A surface rich in glycine and alanine poses a chemical problem: it offers little side chain to grip, so a binder has to fit closely against the main chain while accommodating the longer, charged residues nearby. The site considered here, on a bacterial monooxygenase, is a largely helical surface of this kind. The binder is an antibody Fv, with residues numbered sequentially along each chain. Every structure and every effect on binding below comes from a computational prediction, and none has been measured.

The target sequence is: MTTVLLQIDFPSQGPWKEEMSQAYAGLARQIADEPGLLWKIWTEDEAQGIAGGVYLFTDRTHAQDYLTRHEARLAGFGVTDIRARILDVNFPLSAQTQAPVR

The starting design is: VH: EVQLVQSGAEVKKPGESLKISCKGSGYIFSVYFIGWVRQMPGKGLEWMGIIILFNGDIRYSPSFQGQVTISADKSITTAYLQWSSLKASDTAMYYCAREAPGFMEEFLHWGQGTLVTVSS VL: DIVMTQTPLSSPVTLGQPASISCRSSQSLDEKMLAIIIYWLQQRPGQPPRLLIYEGSNRASGVPDRFSGSGAGTDFTLKISRVEAEDVGVYYCMQMLKLQLTFGGGTKVEIK

A model of the two together, with the target as the first chain:
Amino acid sequence: MTTVLLQIDFPSQGPWKEEMSQAYAGLARQIADEPGLLWKIWTEDEAQGIAGGVYLFTDRTHAQDYLTRHEARLAGFGVTDIRARILDVNFPLSAQTQAPVR
Amino acid sequence: EVQLVQSGAEVKKPGESLKISCKGSGYIFSVYFIGWVRQMPGKGLEWMGIIILFNGDIRYSPSFQGQVTISADKSITTAYLQWSSLKASDTAMYYCAREAPGFMEEFLHWGQGTLVTVSS
Amino acid sequence: DIVMTQTPLSSPVTLGQPASISCRSSQSLDEKMLAIIIYWLQQRPGQPPRLLIYEGSNRASGVPDRFSGSGAGTDFTLKISRVEAEDVGVYYCMQMLKLQLTFGGGTKVEIK
């Protein structure tokens, strides 16, 4: 088992909160069907102008394939300065802190 | 249902001003984008520019920068395309299109078009 | 600047036969990334354009499964497996990058 965590964040001018939920509901449904995705937590910080997400994938290959496609999607909308990391999960430590690692 | 309803056809003379409209309904206007596309008679599609409604940012194609003005009034859910001085070469069909932030089957929804005819 | 080169310009097709439309992007992005920013539109006579294919290969709502999109490298293809009378019109490939739309020159599909 080689589940991985994908972290993505980037500068954003909105929308935020309820408007973000409404504007991105369709994309959320599309992402929910992503191969290898176990879950995504959508993240936002209006005060700092940062949007992003934390994703758990079944394996690094699916995470990388998704990241490549999602970076293109974001570039289509004019997003720049994307920070992304694919990280291994420390399962023993994560389990002790009740992480939803699967 | 999502609708983009454009103002009616226009017949104008060179040098006249014009403002055409695109009214959105059936969705939350302020969280989407409205783009404008020109189609000259018998020709293909040309992107003119876009307004990002939630922050008011406007981006023009280099070919149309300084030639037209894009604007919107969120209180009546309407976007506009405006010329200060029309030329005969502005004769074309003009479409507005809603662009969604997400990449779904509803990403690009089109208005019915406004035919603008500029002739002496 | 990015150019979308579309071929053929005209595709007369016998009813019930396949049609194939090609589009090449001059964009230098990785081909998997490029596929995500490619879209196909249909414009029937006297109508506004409508979205057929988004993100290279996904059919928009209400689009019959006889329409399919695919790509290889910088080349993208729209296929109609069995052309019907309602498929007459002009088809455009389109790229969106940085909120800018770039259209191919169009391909007229007609029944011969």

In the starting model, the heavy chain covers the target's Gln13–Pro15 loop and the helix carrying Gln22, Ala23 and Gly26, and it also reaches Arg73 and Phe77. The light chain lies mainly along the target's stretch from Thr68 to Gly78. Each trial makes a substitution in the running best, which at first is the starting design.

Engineered into the running best, the heavy Met104→Tyr substitution is predicted to leave binding about the same. This CDR-H3 methionine rests against the target's Gly26, and the tyrosine does likewise. Glycine leaves the helix backbone exposed, and in this setting either a flexible thioether or a flat ring seems able to cover it. The starting design remains the running best.

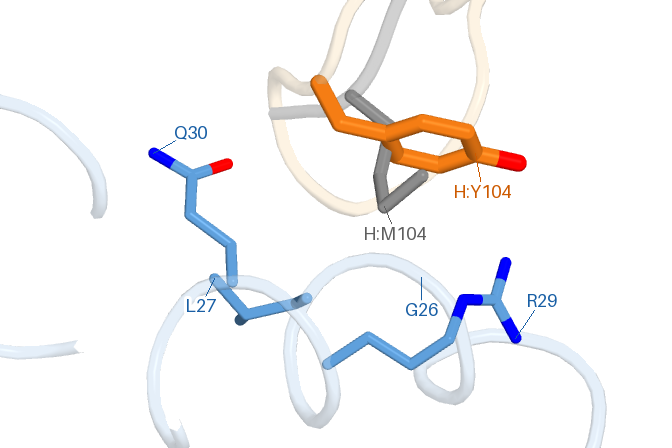
Heavy Met104→Tyr, with the old side chain in gray, the new one in orange, and target residues Gly26, Leu27, Arg29 and Gln30 in blue. Each close-up shows one of several predicted models, with close polar atoms joined by dashes; a bond that most other predictions lack is treated as absent in the text.

The heavy Val31→Trp variant is modelled as a worse binder than the running best. Valine, in CDR-H1, fits against the target's Glu19 and Ala23, whereas the tryptophan cannot be placed reliably. An indole may be too large for a spot that suits a small branched side chain, but without a dependable structure this is conjecture. Valine stays.

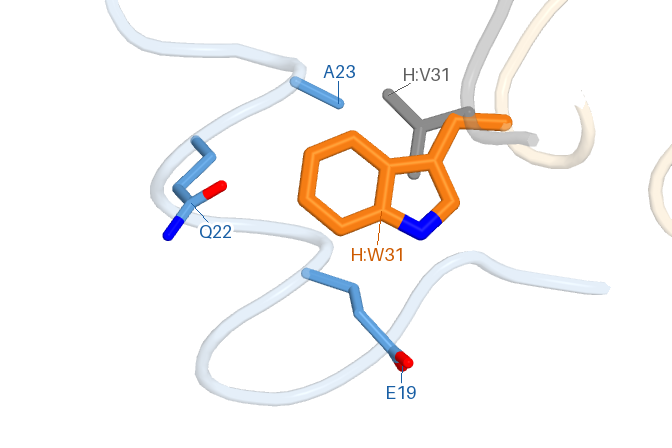
Heavy Val31→Trp beside target residues Glu19, Gln22 and Ala23.

With light Lys98→Asn, the binder is expected to rank above the running best. In CDR-L3, both residues make main-chain hydrogen bonds to the backbone of the target's Ala75 and Gly76, and both lie against Gly78. The contacts therefore do not explain the gain. A shorter, neutral side chain may suit the loop conformation that presents those bonds. Light Asn98 is carried forward.

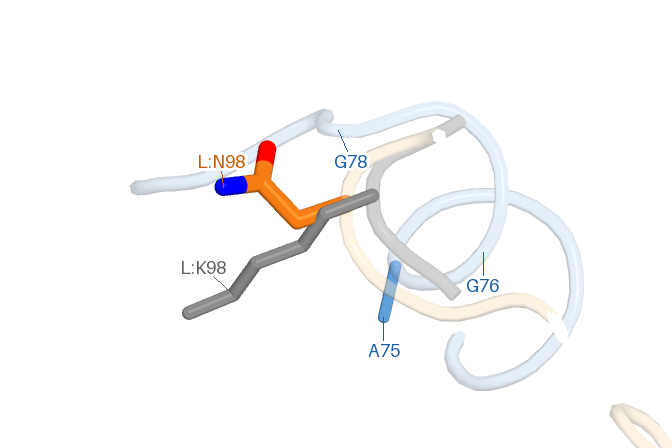
Light Lys98→Asn with target residues Ala75, Gly76 and Gly78.

Consider light Leu97→Gln, which leaves predicted binding roughly where it was. The CDR-L3 leucine sits against the target's Ala75, while the more polar glutamine only grazes Ala75 and Gly76. Light Met33 loses the target's Ala72, and light Ile36 loses Arg69 and Ala72. In exchange, heavy Tyr32, heavy Met104 and light Leu34 reach the target's Ala23, Gln30 and Glu71, respectively. The gains and losses plausibly cancel, and the substitution is not kept.

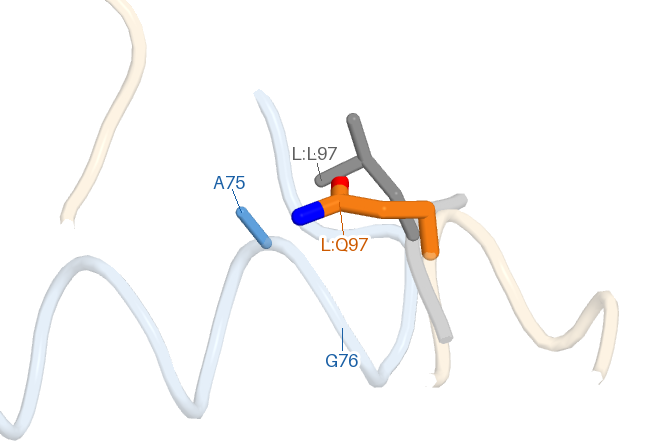
Light Leu97→Gln next to target residues Ala75 and Gly76.

Computationally, the binder carrying heavy Phe103→Leu binds far more favorably than the running best. The CDR-H3 phenylalanine, which lies on the target's Arg73 and Phe77 in the starting model, sits on Gly26 in the running best. Leucine merely brushes the target's Gln22, Ala23, Ala25 and Gly26, but other binder residues engage. Heavy Tyr32 now hydrogen-bonds to the backbone of Gln22 and leans on Ala23, and heavy Met104 settles onto Gly26. A reasonable inference is that removing the rigid ring lets the heavy loops seat better along this helix. Heavy Leu103 joins light Asn98 in the running best.

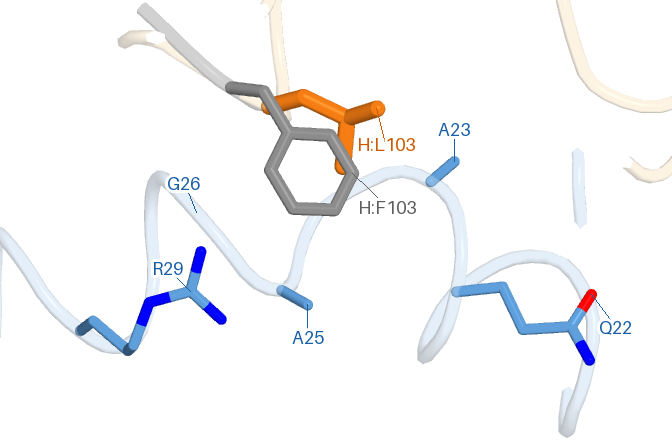
Heavy Phe103→Leu among target residues Gln22, Ala23, Ala25, Gly26 and Arg29.

Introduced into the running best, light Ile36→Tyr greatly loosens predicted binding. The CDR-L1 isoleucine contacts the target's Arg69, Ala72 and Arg73, a patch where a small alanine is flanked by long side chains with aliphatic stems. Tyrosine keeps Arg69 and Ala72 but gives up Arg73, and a new contact between light Met33 and the target's Glu71 does not compensate. A compact branched group probably fits this patch better than a long, flat ring. Isoleucine is retained.

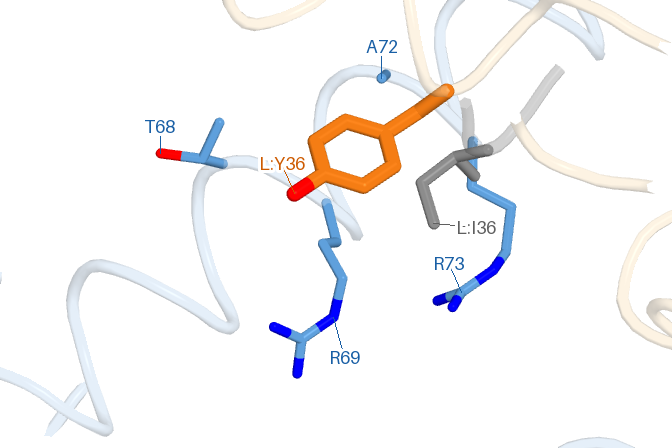
Light Ile36→Tyr with target residues Thr68, Arg69, Ala72 and Arg73.

Against this target, the heavy Phe33→Leu variant is predicted to be a better binder than the running best. Although this CDR-H1 phenylalanine touches the target's Phe77 in the starting model, it has no consistent contact by this stage, and neither does leucine. The visible change lies in CDR-H3, where heavy Glu105 forms a salt bridge with the target's Arg29. The benefit thus appears indirect, perhaps because a smaller side chain gives the neighboring loop room to adjust. The running best now carries heavy Leu33, heavy Leu103 and light Asn98.

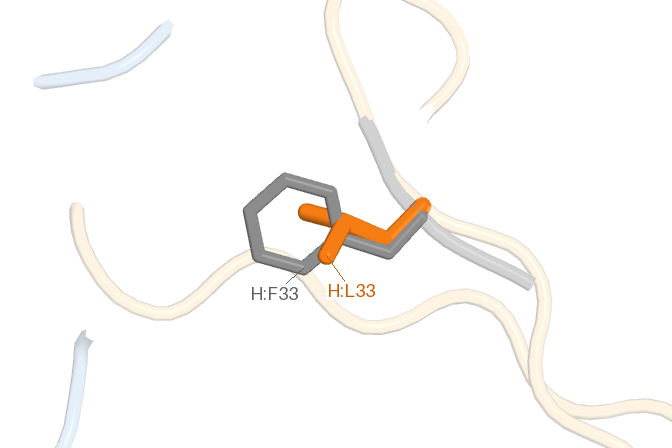
Heavy Phe33→Leu, with no target residue near enough to be drawn.

With heavy Tyr32→Pro, the binder is expected to rank far below the running best. Proline replaces neither this CDR-H1 tyrosine's hydrogen bond to the target's Gln22 backbone nor its contact with Ala23, and the binder shifts on the target. Heavy Val31 leaves the target's Glu19 and Ala23, and heavy Gly102 loses its main-chain hydrogen bond with Gly26, although heavy Leu33 reaches Phe77. Because proline also restricts the backbone, this trial alone cannot separate a missing side chain from a distorted loop. Tyrosine stays.

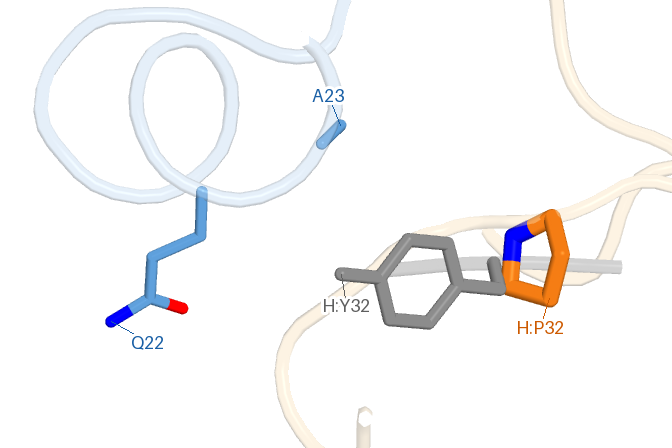
Heavy Tyr32→Pro beside target residues Gln22 and Ala23.

Consider light Met96→Phe, which sharply worsens computed binding. The CDR-L3 methionine lies across the target's Gly76 and Phe77, while phenylalanine touches only Gly76. Across the interface, heavy Tyr32 and Gly102 lose their hydrogen bonds to the target's Gln22 and Gly26. Heavy Met104 moves from the target's Gly26 to Gln30, as heavy Leu103 takes up Gly26 and heavy Ile28 meets Gln22. Methionine can bend around a neighbor as a ring cannot, so a local misfit may be unsettling the heavy chain too. The running best is unchanged.

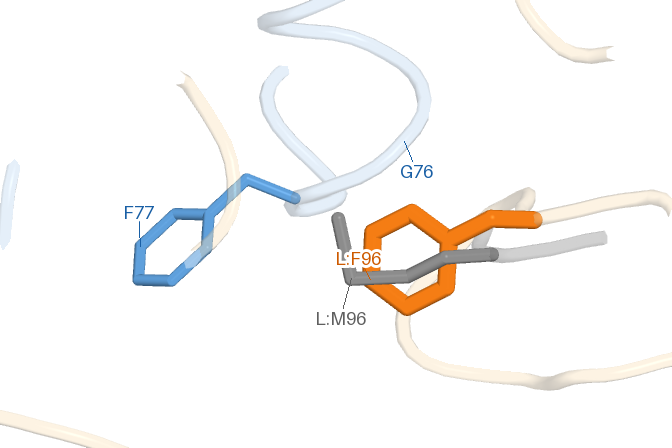
Light Met96→Phe with target residues Gly76 and Phe77.

Computationally, the binder carrying heavy Leu103→Asp binds far less favorably than the running best. Where leucine skims the helix, aspartate sits directly on the target's Gly26, and heavy Met104 loses that contact. The hydrogen bond from heavy Tyr32 to the target's Gln22 and the salt bridge from heavy Glu105 to Arg29 disappear, while heavy Ile28 gains Gln22. Being smaller than phenylalanine is evidently not enough. A carboxylate is costly to strip of water, and a glycine surface probably offers it little in return. Leucine is kept.

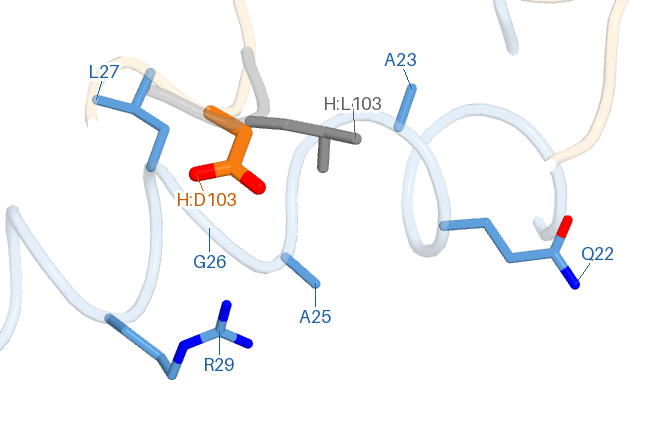
Heavy Leu103→Asp among target residues Gln22, Ala23, Ala25, Gly26, Leu27 and Arg29.

Built into the running best, heavy Tyr32→Gly is predicted to loosen binding severely. Glycine keeps none of the tyrosine's hold on the target's Gln22 and Ala23. Heavy Asn55 also stops packing against the target's Gln13, though heavy Ile28 picks up Gln22. Since flexible glycine fares poorly just as rigid proline does, the missing tyrosine side chain is the likelier common cause. The substitution is set aside.

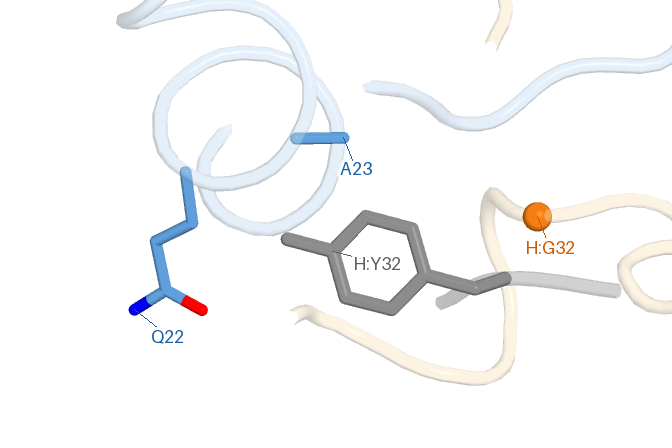
Heavy Tyr32→Gly next to target residues Gln22 and Ala23.

The light Ile37→Pro variant is modelled as a far worse binder than the running best. This CDR-L1 isoleucine makes only glancing contact with the target's Ala72 and Gly76, and the proline's position is too uncertain to interpret, so contacts cannot account for the size of the loss. Proline lacks a backbone NH and may deform the loop that presents light Ile36. Isoleucine remains.

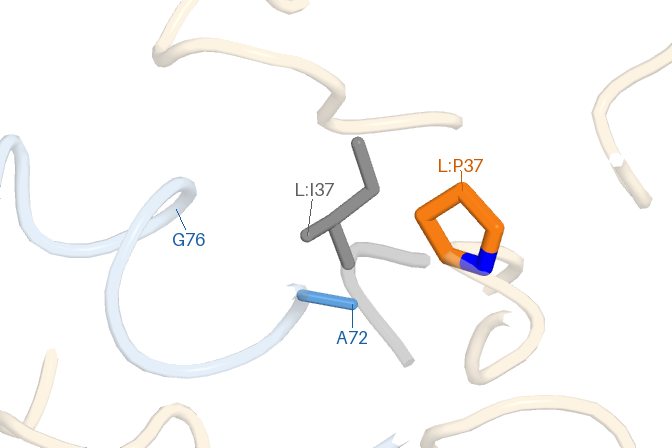
Light Ile37→Pro with target residues Ala72 and Gly76.

With heavy Glu99→Ile, the binder is expected to rank below the running best. The glutamate, at the base of CDR-H3, has no lasting contact with the target, whereas isoleucine reaches the target's Phe77. That hydrophobic contact comes with the loss of heavy Tyr32's hydrogen bond to Gln22 and heavy Glu105's salt bridge to Arg29. The glutamate may help hold the heavy loops in a shape that permits these polar interactions, and it is retained.

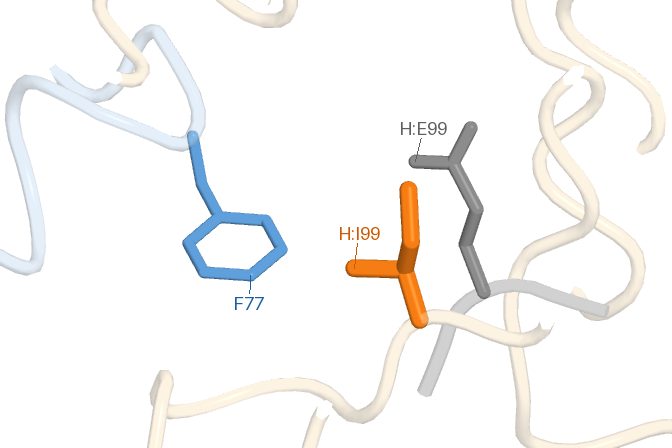
Heavy Glu99→Ile beside target residue Phe77.

Consider light Ile36→Trp, which worsens predicted binding. Of the isoleucine's partners on the target, Arg69, Ala72 and Arg73, tryptophan keeps only Arg69. Heavy Glu105 also parts from the target's Arg29, while heavy Ile28 gains Gln22. Both aromatic replacements thus seem to fit this patch less well than isoleucine, although the contacts do not explain why tryptophan costs less than tyrosine. The running best stands.

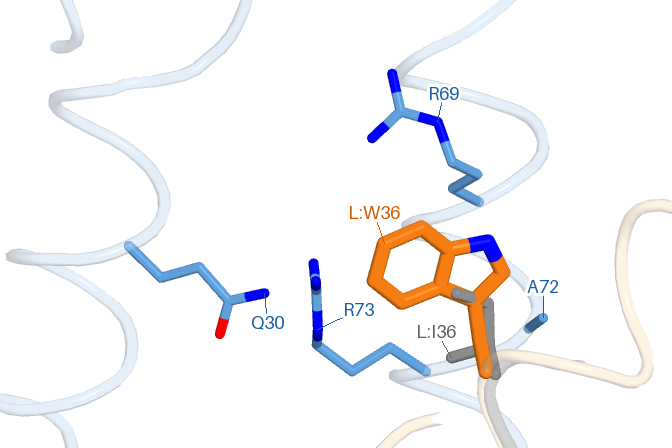
Light Ile36→Trp with target residues Gln30, Arg69, Ala72 and Arg73.

Computationally, the binder carrying heavy Tyr32→Ile compares very unfavorably with the running best. Isoleucine finds no stable partner in place of the target's Gln22 and Ala23. Heavy Val31 gains the target's Pro15, but heavy Asn55 loses its packing against Gln13, heavy Gly102 its hydrogen bond with Gly26, and heavy Glu105 its salt bridge with Arg29. Hydrophobic bulk alone appears insufficient. Taken with proline and glycine, this suggests a need for tyrosine's reach, ring or hydroxyl, which these variants do not separate. Tyrosine is kept.

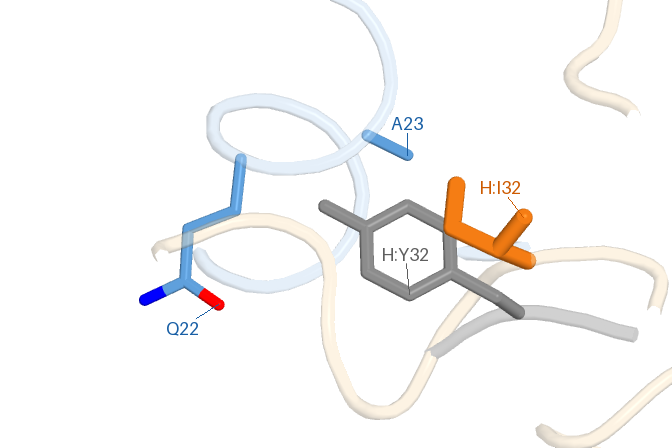
Heavy Tyr32→Ile alongside target residues Gln22 and Ala23.

Engineered into the running best, light Glu55→Trp greatly weakens modelled binding. This CDR-L2 glutamate links the target's helices, hydrogen-bonding to Gln30 and forming a salt bridge with Arg73. Tryptophan lies against Arg73 but supplies neither polar interaction. Heavy Tyr32 also comes away from the target's Gln22 and Ala23, and heavy Met104 trades Gly26 for Gln30. New contacts from heavy Ile28 to the target's Gln22 and from heavy Pro101 to Tyr24 do not make up the difference. Lost charge and added bulk may both contribute, and glutamate stays.

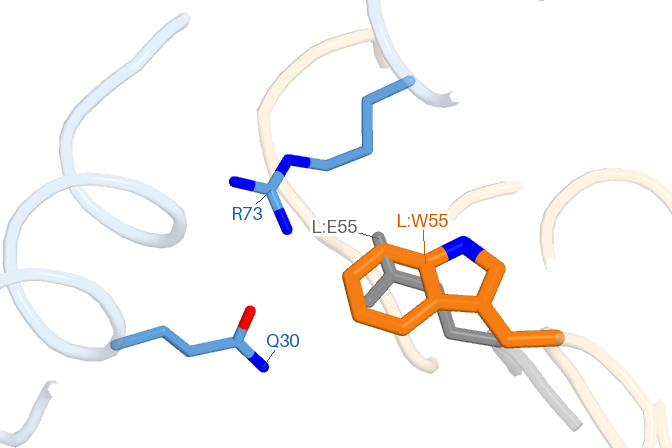
Light Glu55→Trp with target residues Gln30 and Arg73.

The heavy Met104→Tyr variant, made this time from the current running best, is predicted to be a far worse binder. Methionine here covers the target's Gly26 and Leu27, whereas tyrosine lies on Leu27 and Gln30. Heavy Tyr32 loses the target's Gln22 and Ala23, and heavy Gly102 loses its hydrogen bond with Gly26, while heavy Ile28 and Pro101 gain Gln22 and Tyr24. The same substitution is about neutral in the starting design. The intervening substitutions seem to have produced a fit with less room for a ring, a reminder that tolerance depends on the surrounding sequence. Methionine is retained.

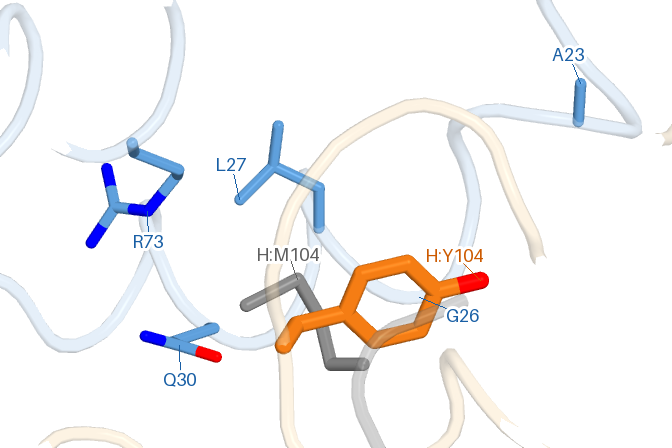
Heavy Met104→Tyr among target residues Ala23, Gly26, Leu27, Gln30 and Arg73.

The best design of the series is heavy Phe33→Leu/heavy Phe103→Leu/light Lys98→Asn. It ranks far above the starting design in predicted binding, and its interface is modelled with confidence.

Its sequence is: VH: EVQLVQSGAEVKKPGESLKISCKGSGYIFSVYLIGWVRQMPGKGLEWMGIIILFNGDIRYSPSFQGQVTISADKSITTAYLQWSSLKASDTAMYYCAREAPGLMEEFLHWGQGTLVTVSS VL: DIVMTQTPLSSPVTLGQPASISCRSSQSLDEKMLAIIIYWLQQRPGQPPRLLIYEGSNRASGVPDRFSGSGAGTDFTLKISRVEAEDVGVYYCMQMLNLQLTFGGGTKVEIK

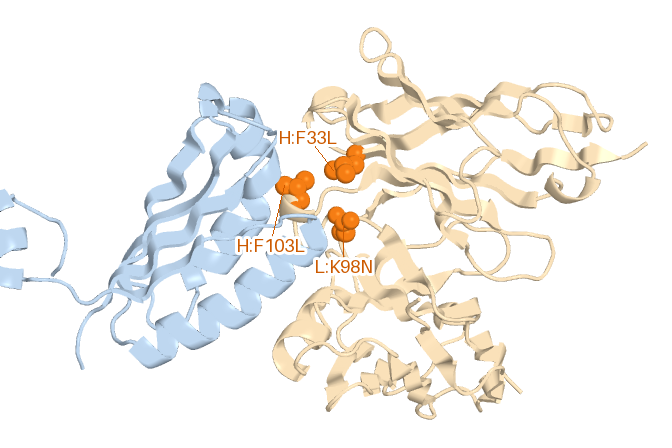
The whole final complex, with the target in pale blue, the binder in pale orange, and the side chains that differ from the start as orange spheres.

The predictions favor a binder that lies close enough to hydrogen-bond to this target's backbone. On one helix, that means tyrosine at heavy 32 against the target's Gln22 and Ala23, with the main chain of heavy Gly102 and a flexible methionine at heavy 104 against Gly26 and Leu27. At the end of the other helix, it means the main chain of light 98 and 99 meeting the target's Ala75 and Gly76, with asparagine preferred to lysine at light 98.

Around these bonds, the models prefer nonaromatic side chains of modest size: valine at heavy 31, isoleucine at light 36 over the target's Ala72, and methionine at light 96 over Gly76 and Phe77. Leucine is favored over phenylalanine at heavy 33 and 103, apparently for what it allows other residues to do. Acidic side chains suit the target's arginines, with light Glu55 at Arg73 and heavy Glu105 at Arg29, although heavy 105 is never varied directly.

The predictions disfavor aromatic replacements at heavy 31, at light 36, 55 and 96, and, in the best design, at heavy 104. They also disfavor aspartate at heavy 103, proline at light 37, isoleucine at heavy 99 and every tested replacement of heavy Tyr32. On this surface, a new packing contact is generally predicted to be a poor trade for the backbone hydrogen bonds and salt bridges already in place.